# Reshaping a minibinder against a Mucilaginibacter protease

An arginine stands out on one face of a putative aspartyl protease from Mucilaginibacter, offering a binder a positive charge, hydrogen-bonding groups and a long side chain to lean against. Here a 78-residue minibinder covers that face. All structures and effects on binding are computed, and none has been measured in an experiment.

Target sequence: MSYNLKVLTNGLVICEISVVNPGTGKTATCNALIDTGAEITLLCPSVFDELEFNDNQLAEGGTSSLDGDGKSKVAIVDMKLPSTNWTSFRTLVYRKDISKRVEYDAIIGVNILRNYQFVYHGAKKTAWLDEV

Starting binder: QINKDFKYEEVDMDIDKERNFKVIVYESLIPFDFDDKDLTLYYFEFKKKDKLHPFLIQAKNLKDAIKEAKKKIKKIIQ

The predicted pose of the binder on its target:
Amino acid sequence: MSYNLKVLTNGLVICEISVVNPGTGKTATCNALIDTGAEITLLCPSVFDELEFNDNQLAEGGTSSLDGDGKSKVAIVDMKLPSTNWTSFRTLVYRKDISKRVEYDAIIGVNILRNYQFVYHGAKKTAWLDEV
Amino acid sequence: QINKDFKYEEVDMDIDKERNFKVIVYESLIPFDFDDKDLTLYYFEFKKKDKLHPFLIQAKNLKDAIKEAKKKIKKIIQ
């Protein structure tokens, strides 16, 4: 099964995602960057906070000395590509400031991408995920 | 789609003599930085009255995570 992704004129690979708090069903929709350089999937604070996790659903992670960030909240979500039947069940996400970019509010990292064949054809401006 | 970043199992948890819950436990297989390098992230969920109660535990091992999860379940169902 193949899931088409959008390639912007600057070459970035973007998709719309829906993320769900499994405890309440609270849902947020945003654009995500496909980033093979990110170990884990990130949600910007506004998207993460829209899911309204209770304290029991949260943990803290990250290194305070390396990032200057100190600590980041982590949670488990369910994730979808709304225009498809693609889903990621019980997915770990970090709450992380992402550079102010209008193109995306989230980053899909290797914790998801390693389960797929990611194809990127920069010259043709096409990209997709294949189930393997 | 099953998330391959977790090792999971079902655990029967005896909360007390009268209350037992079937709990799904997901142990994180992703190496990533936490405040304490000896800790592993465990995700628990259980149902009561058709409501899902997910929560996270950071612990050194599954045995300790289950001990903490029992305490947390008791608080949730009070």

The arginine, target Arg90, initially meets binder Asn3, Tyr43 and Glu45. Each variant is built on and compared with the parent sequence, meaning the best design so far.

## 1. Positions 6, 33 and 34

Following Phe6 to Tyr, Asp33 to Arg and Phe34 to Leu, the binder is predicted to bind about as tightly as the parent sequence, which stays. Phe6 rests against target Ile76, whereas tyrosine only brushes it and its neighbors. Position 33 remains peripheral, and leucine takes over the contact of Phe34 with target Gly61.

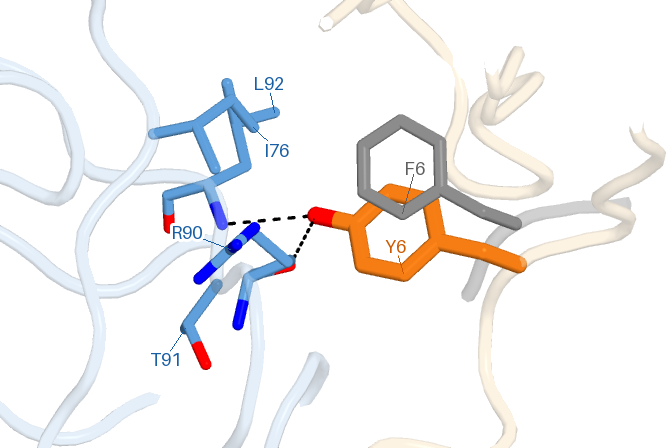
Phe6 to Tyr, with the old side chain gray, the new one orange, and target Ile76, Arg90, Thr91 and Leu92 blue. Each close-up shows one of several predicted models, with close polar atoms joined by dashes; some don't hold up in repeat predictions, and the text doesn't count them.

## 2. Positions 2 and 5

Where Ile2 to Lys and Asp5 to Asn are made, predicted affinity is roughly preserved, and neither change is kept. Asparagine gives up the salt bridge from Asp5 to target Arg114 and grazes target Asn111, Ile112 and Asn115. That charge pair therefore seems dispensable.

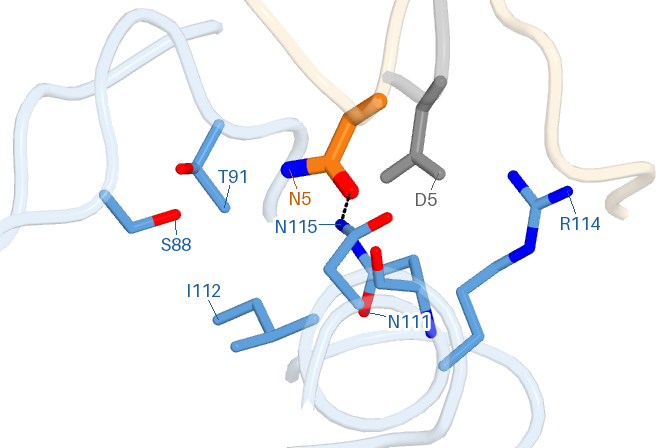
Asp5 to Asn near target Asn111, Ile112, Arg114 and Asn115.

## 3. Positions 2 and 18

Relative to the parent sequence, Ile2 to Lys and Glu18 to Lys hardly alter the modeled association, so the parent stands. Lys2 forms a new salt bridge with target Glu131, while position 18 stays off the interface. Exposed charge pairs often add little because water competes for both partners.

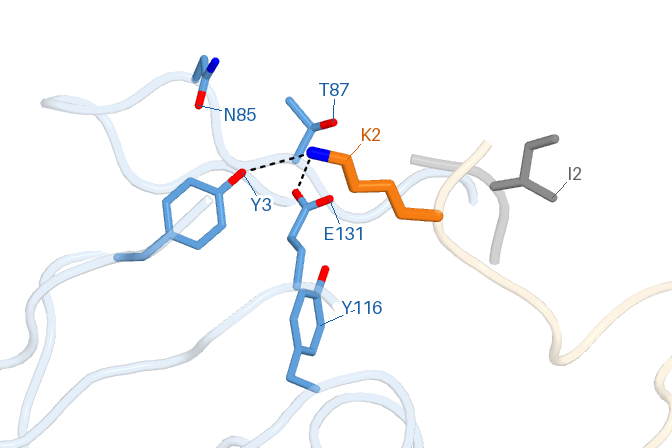
Ile2 to Lys with target Tyr3, Asn85, Thr87, Tyr116 and Glu131.

## 4. Positions 2, 4 and 69

Grafting Ile2 to Lys, Lys4 to Pro and Ala69 to Gly onto the parent sequence improves its predicted grip, and all three carry forward. Pro4 settles against target Asn115, which Lys4 only skimmed. Lys2 brushes target Phe89, and Gly69 has no lasting contact. Elsewhere, binder Asp33 gains a hydrogen bond to the backbone of target Gly62, and binder Phe34 reaches target Ile40.

Proline restricts the backbone and may steady the binder's amino-terminal loop, although its contribution is not isolated.

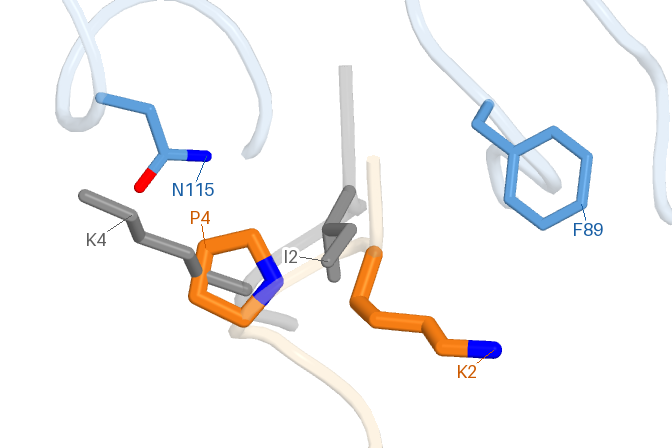
Lys4 to Pro and Ile2 to Lys beside target Phe89 and Asn115.

## 5. Positions 2 and 6

Following Lys2 to Arg and Phe6 to Leu, the modeled complex is about equally stable, and the parent sequence remains. Arginine brushes target Phe89 just as lysine does. Position 6 trades target Ile76 for Arg90, suggesting some freedom in how this side chain sits.

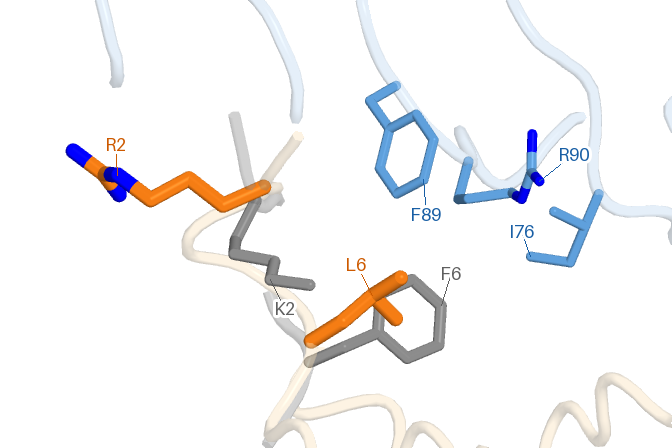
Phe6 to Leu and Lys2 to Arg with target Ile76, Phe89 and Arg90.

## 6. Positions 41 and 45

Following Leu41 to Ile and Glu45 to Asn, the binder is expected to bind far less tightly, and the variant is dropped. Ile41 sits more firmly against target Leu92, but the shorter, neutral Asn45 loses the salt bridge to target Arg90. That loss is the likelier cause, though the two changes are not separated.

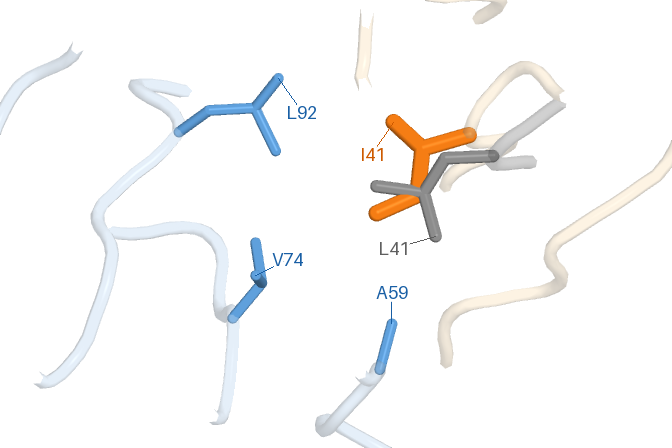
Leu41 to Ile near target Ala59, Val74 and Leu92.

## 7. Positions 3 and 33

Where Asn3 to Asp and Asp33 to Ser are made, predicted affinity slips, so both are discarded. Asn3 hydrogen-bonds to the backbone of target Phe89 and Arg90. Aspartate, whose side chain lacks the amide's hydrogen-bond donor, lies by target Arg114 and Asn115 instead. Ser33 gives up the hydrogen bond to target Gly62 and a salt bridge with target Lys71. Either change could account for the decline.

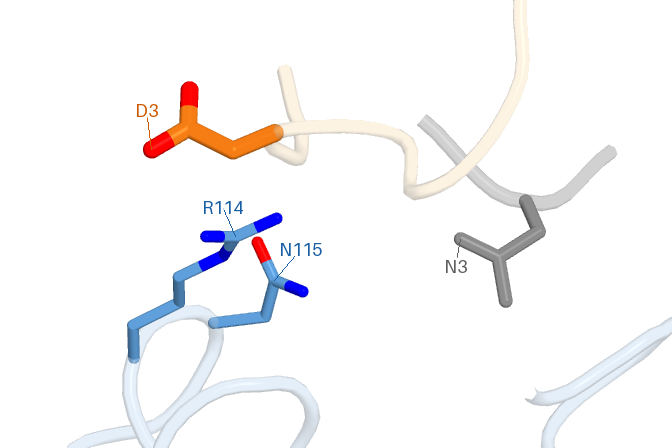
Asn3 to Asp near target Arg114 and Asn115, with the old binder superimposed on the new pose.

## 8. Positions 35 and 43

Relative to the parent sequence, Asp35 to Leu and Tyr43 to Trp weaken the computed association and are set aside. Asp35 hydrogen-bonds to the backbone of target Thr63, Ser64 and Ser65, and to the serine side chains. A carboxylate suits this spot at the start of a helix, where backbone amides typically lack partners. Leucine cannot make those bonds and loses contact. Trp43 still meets target Ile76 and Arg90, so suspicion falls mainly on position 35.

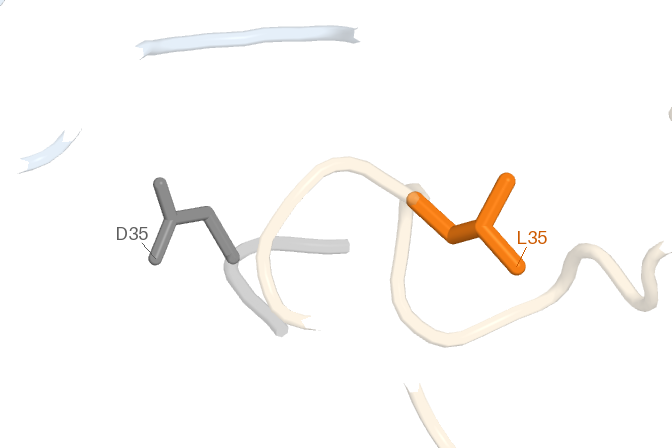
Asp35 to Leu, with no target residue near enough to be drawn.

## 9. Positions 5 and 58

Grafting Asp5 to Asn and Gln58 to Glu onto the parent sequence improves its modeled grip, and both are kept. Asn5 exchanges the salt bridge with target Arg114 for a hydrogen bond to the backbone of target Asn111. Glu58, like glutamine, lies against target Ala59 and bonds to the backbone of target Glu60. Asn5 brought no clear gain in variant 2, so the new charge at 58 or the altered background may matter; the contacts do not settle which.

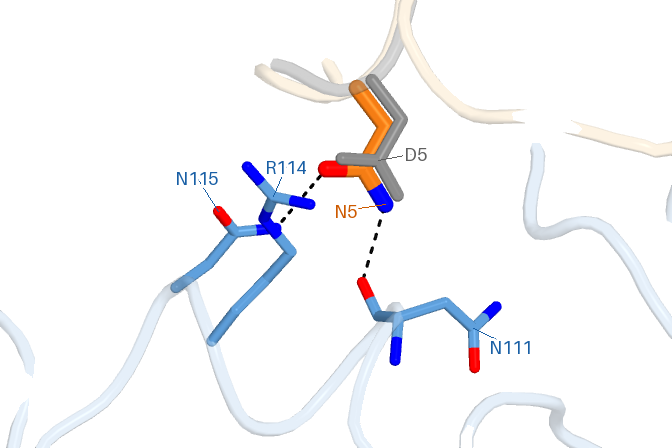
Asp5 to Asn beside target Asn111, Arg114 and Asn115.

## 10. Positions 13, 28 and 32

Following Met13 to Ile, Ser28 to Asn and Phe32 to Leu, the complex is predicted to be less stable, and the parent sequence stays. Phe32 lies along target Glu60 and Gly61 while its backbone bonds to target Tyr94. Leucine instead leans on target Leu92 and Tyr94, and binder Asp33 and Phe34 lose contacts. With little or no target contact at 13 and 28, a disturbed loop is a plausible cause.

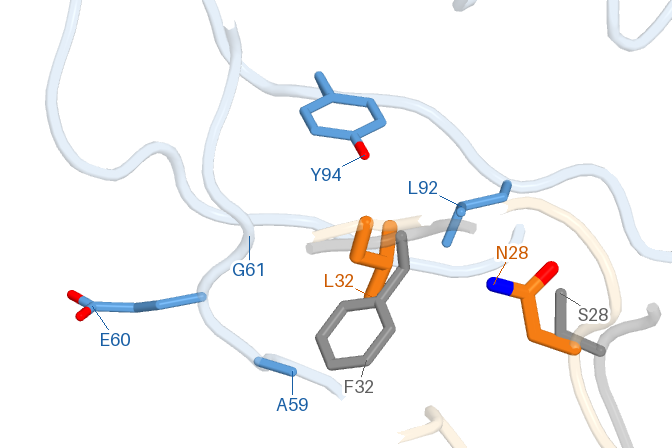
Phe32 to Leu and Ser28 to Asn with target Glu60, Gly61, Leu92 and Tyr94.

## 11. Positions 31, 35 and 58

Following Pro31 to Trp, Asp35 to Phe and Glu58 to Ala, the binder is expected to bind less tightly, and none is retained. Tryptophan covers a hydrophobic patch including target Ile40, Val74, Leu92 and Tyr94, where proline made only light contact. However, Phe35 forfeits the hydrogen bonds at target Thr63 to Ser65, and Ala58 no longer reaches target Ala59 or Glu60. Added packing apparently cannot repay those losses.

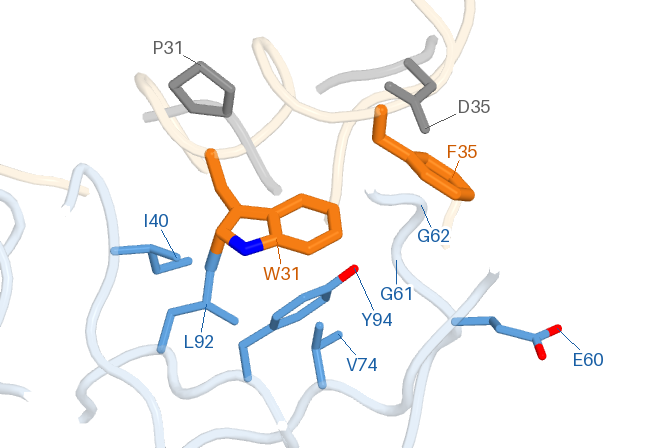
Asp35 to Phe and Pro31 to Trp with target Ile40, Gly61, Val74, Leu92 and Tyr94.

## 12. Positions 32 and 37

Where Phe32 to Leu and Lys37 to Pro are made, computed affinity slips, leaving the parent sequence in place. Leucine stays by target Glu60 and Gly61, but its backbone bonds to target Gly62 instead of Tyr94. Binder Phe34 loses its own bond to Gly62 and its contact with target Ile40. Position 37 stays clear of the target, though proline could also constrain the loop.

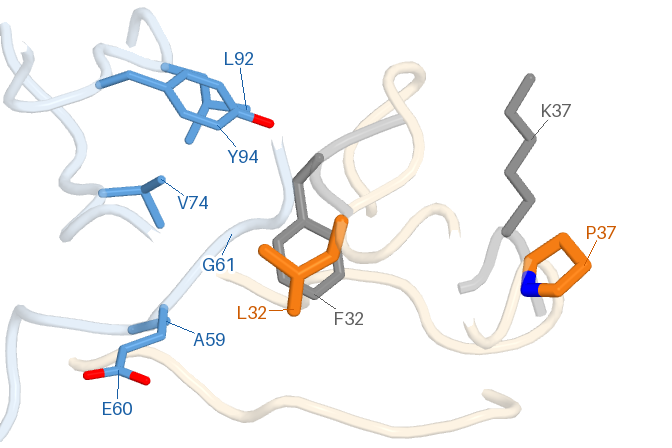
Phe32 to Leu and Lys37 to Pro with target Glu60, Gly61, Val74 and Tyr94.

## 13. Positions 1, 55 and 58

Relative to the parent sequence, Gln1 to Tyr, Phe55 to Tyr and Glu58 to Phe greatly weaken the predicted association and are dropped. Tyr1 loses the contact with target Phe89, while Tyr55 maintains the one with target Asn56. Phe58 still meets target Ala59, but its ring cannot replace the hydrogen bond to the backbone of target Glu60. Several losses may add up here.

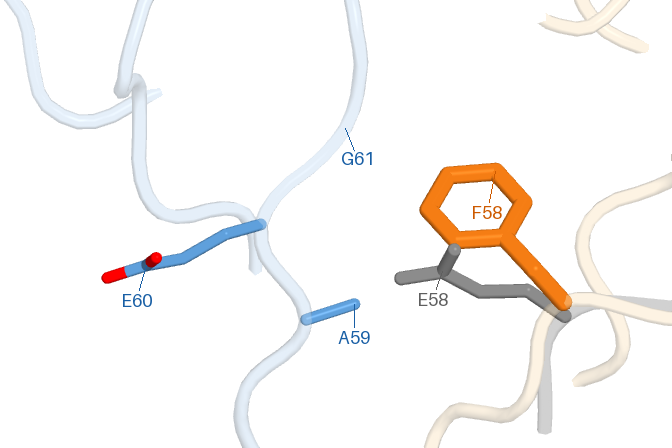
Glu58 to Phe beside target Ala59, Glu60 and Gly61.

## 14. Positions 28 and 74

Grafting Ser28 to Asn and Lys74 to Tyr onto the parent sequence improves its predicted grip, and both carry forward. Asn28 only grazes target Leu92 and Tyr74 has no lasting target contact, so direct contacts do not explain the gain. The effect may be indirect: binder Tyr43 gains a hydrogen bond to target Arg90, binder Leu56 meets target Val74, and binder Ile76 meets target Asn56.

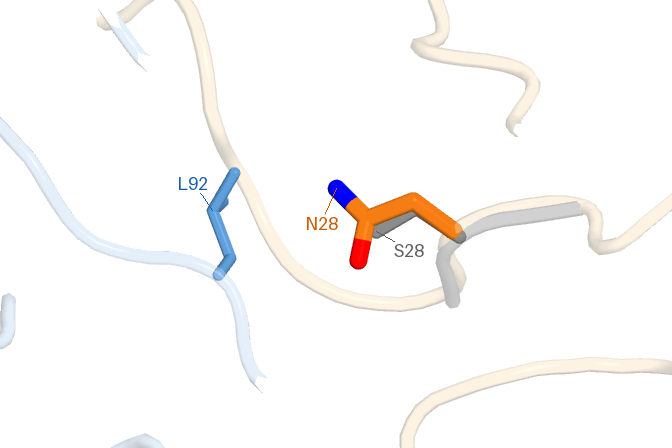
Ser28 to Asn near target Leu92.

## 15. Positions 31 and 32

Following Pro31 to Glu and Phe32 to Leu, the modeled complex is far less stable, and neither change is kept. Glu31 loses proline's light contact with target Tyr94. Leu32 shifts from target Gly61 toward Leu92 and Tyr94, and binder Asp33 and Phe34 again shed contacts. Removing proline's rigidity may compound the disturbance.

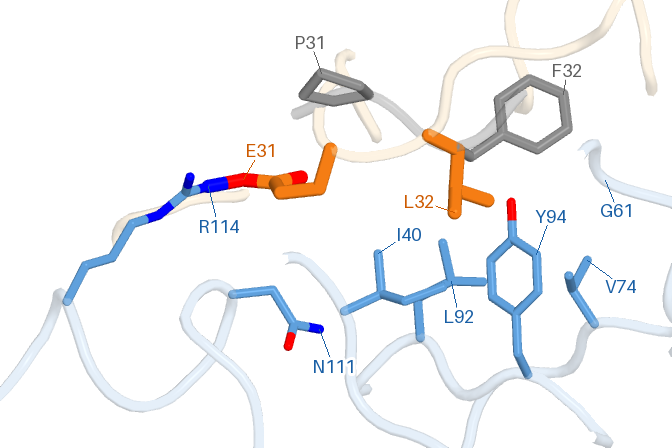
Phe32 to Leu and Pro31 to Glu with target Ile40, Gly61, Leu92 and Tyr94.

## 16. Positions 12, 32 and 61

Following Asp12 to Asn, Phe32 to Leu and Asn61 to Ser, the binder is predicted to bind far less tightly, so the parent sequence stands. Binder positions 12 and 61 lie outside the interface. Leu32 leaves target Gly61 for Gly62, Leu92 and Tyr94, while binder Asp33 loses its hold on target Gly61 and Gly62. This again implicates position 32, without explaining the size of the drop.

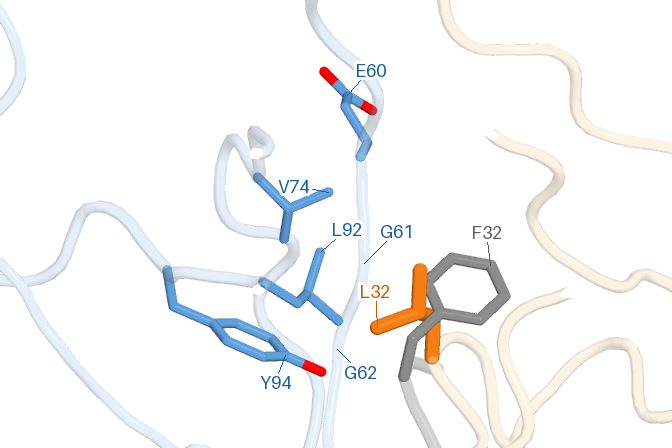
Phe32 to Leu among target Gly61, Gly62, Leu92 and Tyr94.

## 17. Positions 24 and 35

Where Ile24 to Thr and Asp35 to Gly are made, predicted affinity slips, and the variant is discarded. Position 24 has no lasting target contact in either form. Glycine removes the carboxylate that bonds to target Thr63 to Ser65, and binder Phe34 loses target Ile40 and Leu66. This supports the inference that Asp35 anchors the loop.

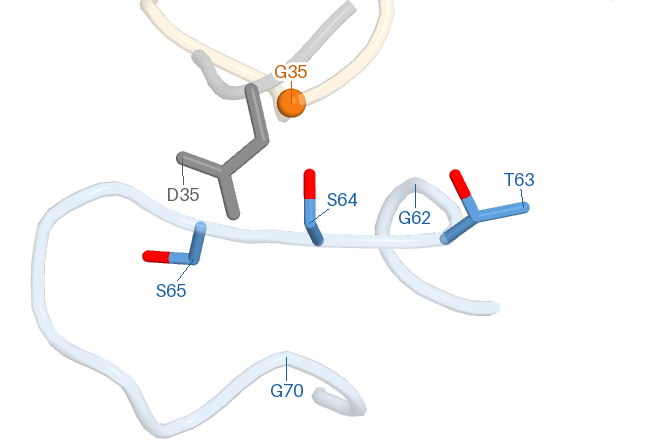
Asp35 to Gly near target Gly62, Thr63, Ser64 and Ser65.

## The resulting design

Variant 14 is the best overall and is predicted to bind far better than the starting binder. It carries Ile2 to Lys, Lys4 to Pro, Asp5 to Asn, Ser28 to Asn, Gln58 to Glu, Ala69 to Gly and Lys74 to Tyr.

Final binder: QKNPNFKYEEVDMDIDKERNFKVIVYENLIPFDFDDKDLTLYYFEFKKKDKLHPFLIEAKNLKDAIKEGKKKIYKIIQ

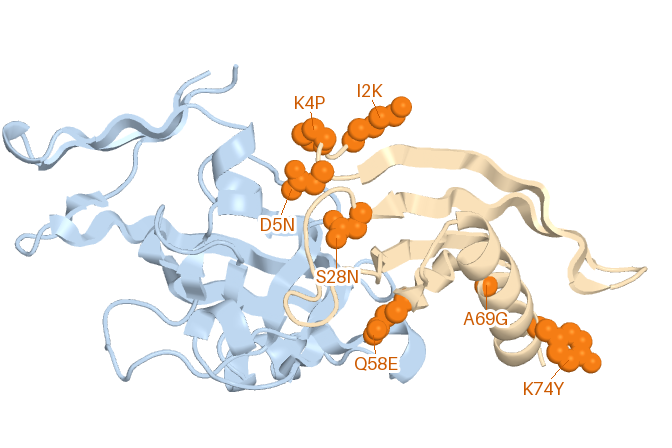
The whole final complex, with the target pale blue, the binder pale orange, and side chains that differ from the start as orange spheres.

## What this target wants

The predictions favor a binder loop fitted closely to target Gly61 through Leu66: phenylalanine at 32 against Gly61, aspartate at 33 bonding to Gly62, phenylalanine at 34 against Ile40 and Leu66, and aspartate at 35 capping the target helix.

Around target Arg90, they favor an acidic side chain at binder 45, tyrosine at 43 and an asparagine amide at 3. Binder Leu56 supplies hydrophobic contact and a backbone bond to target Asn56, while binder 58 does best with a long polar side chain that reaches the backbone of target Glu60. Binder Pro4 and Asn5 suit the surface at target Asn111 and Asn115, and binder positions 2 and 6 appear tolerant.

Because the changes come in groups, individual assignments remain inferences. Still, the predictions argue against leucine at 32, removing the carboxylate at 35 or 45, and nonpolar residues at 58, even when the same variant gains hydrophobic contact elsewhere.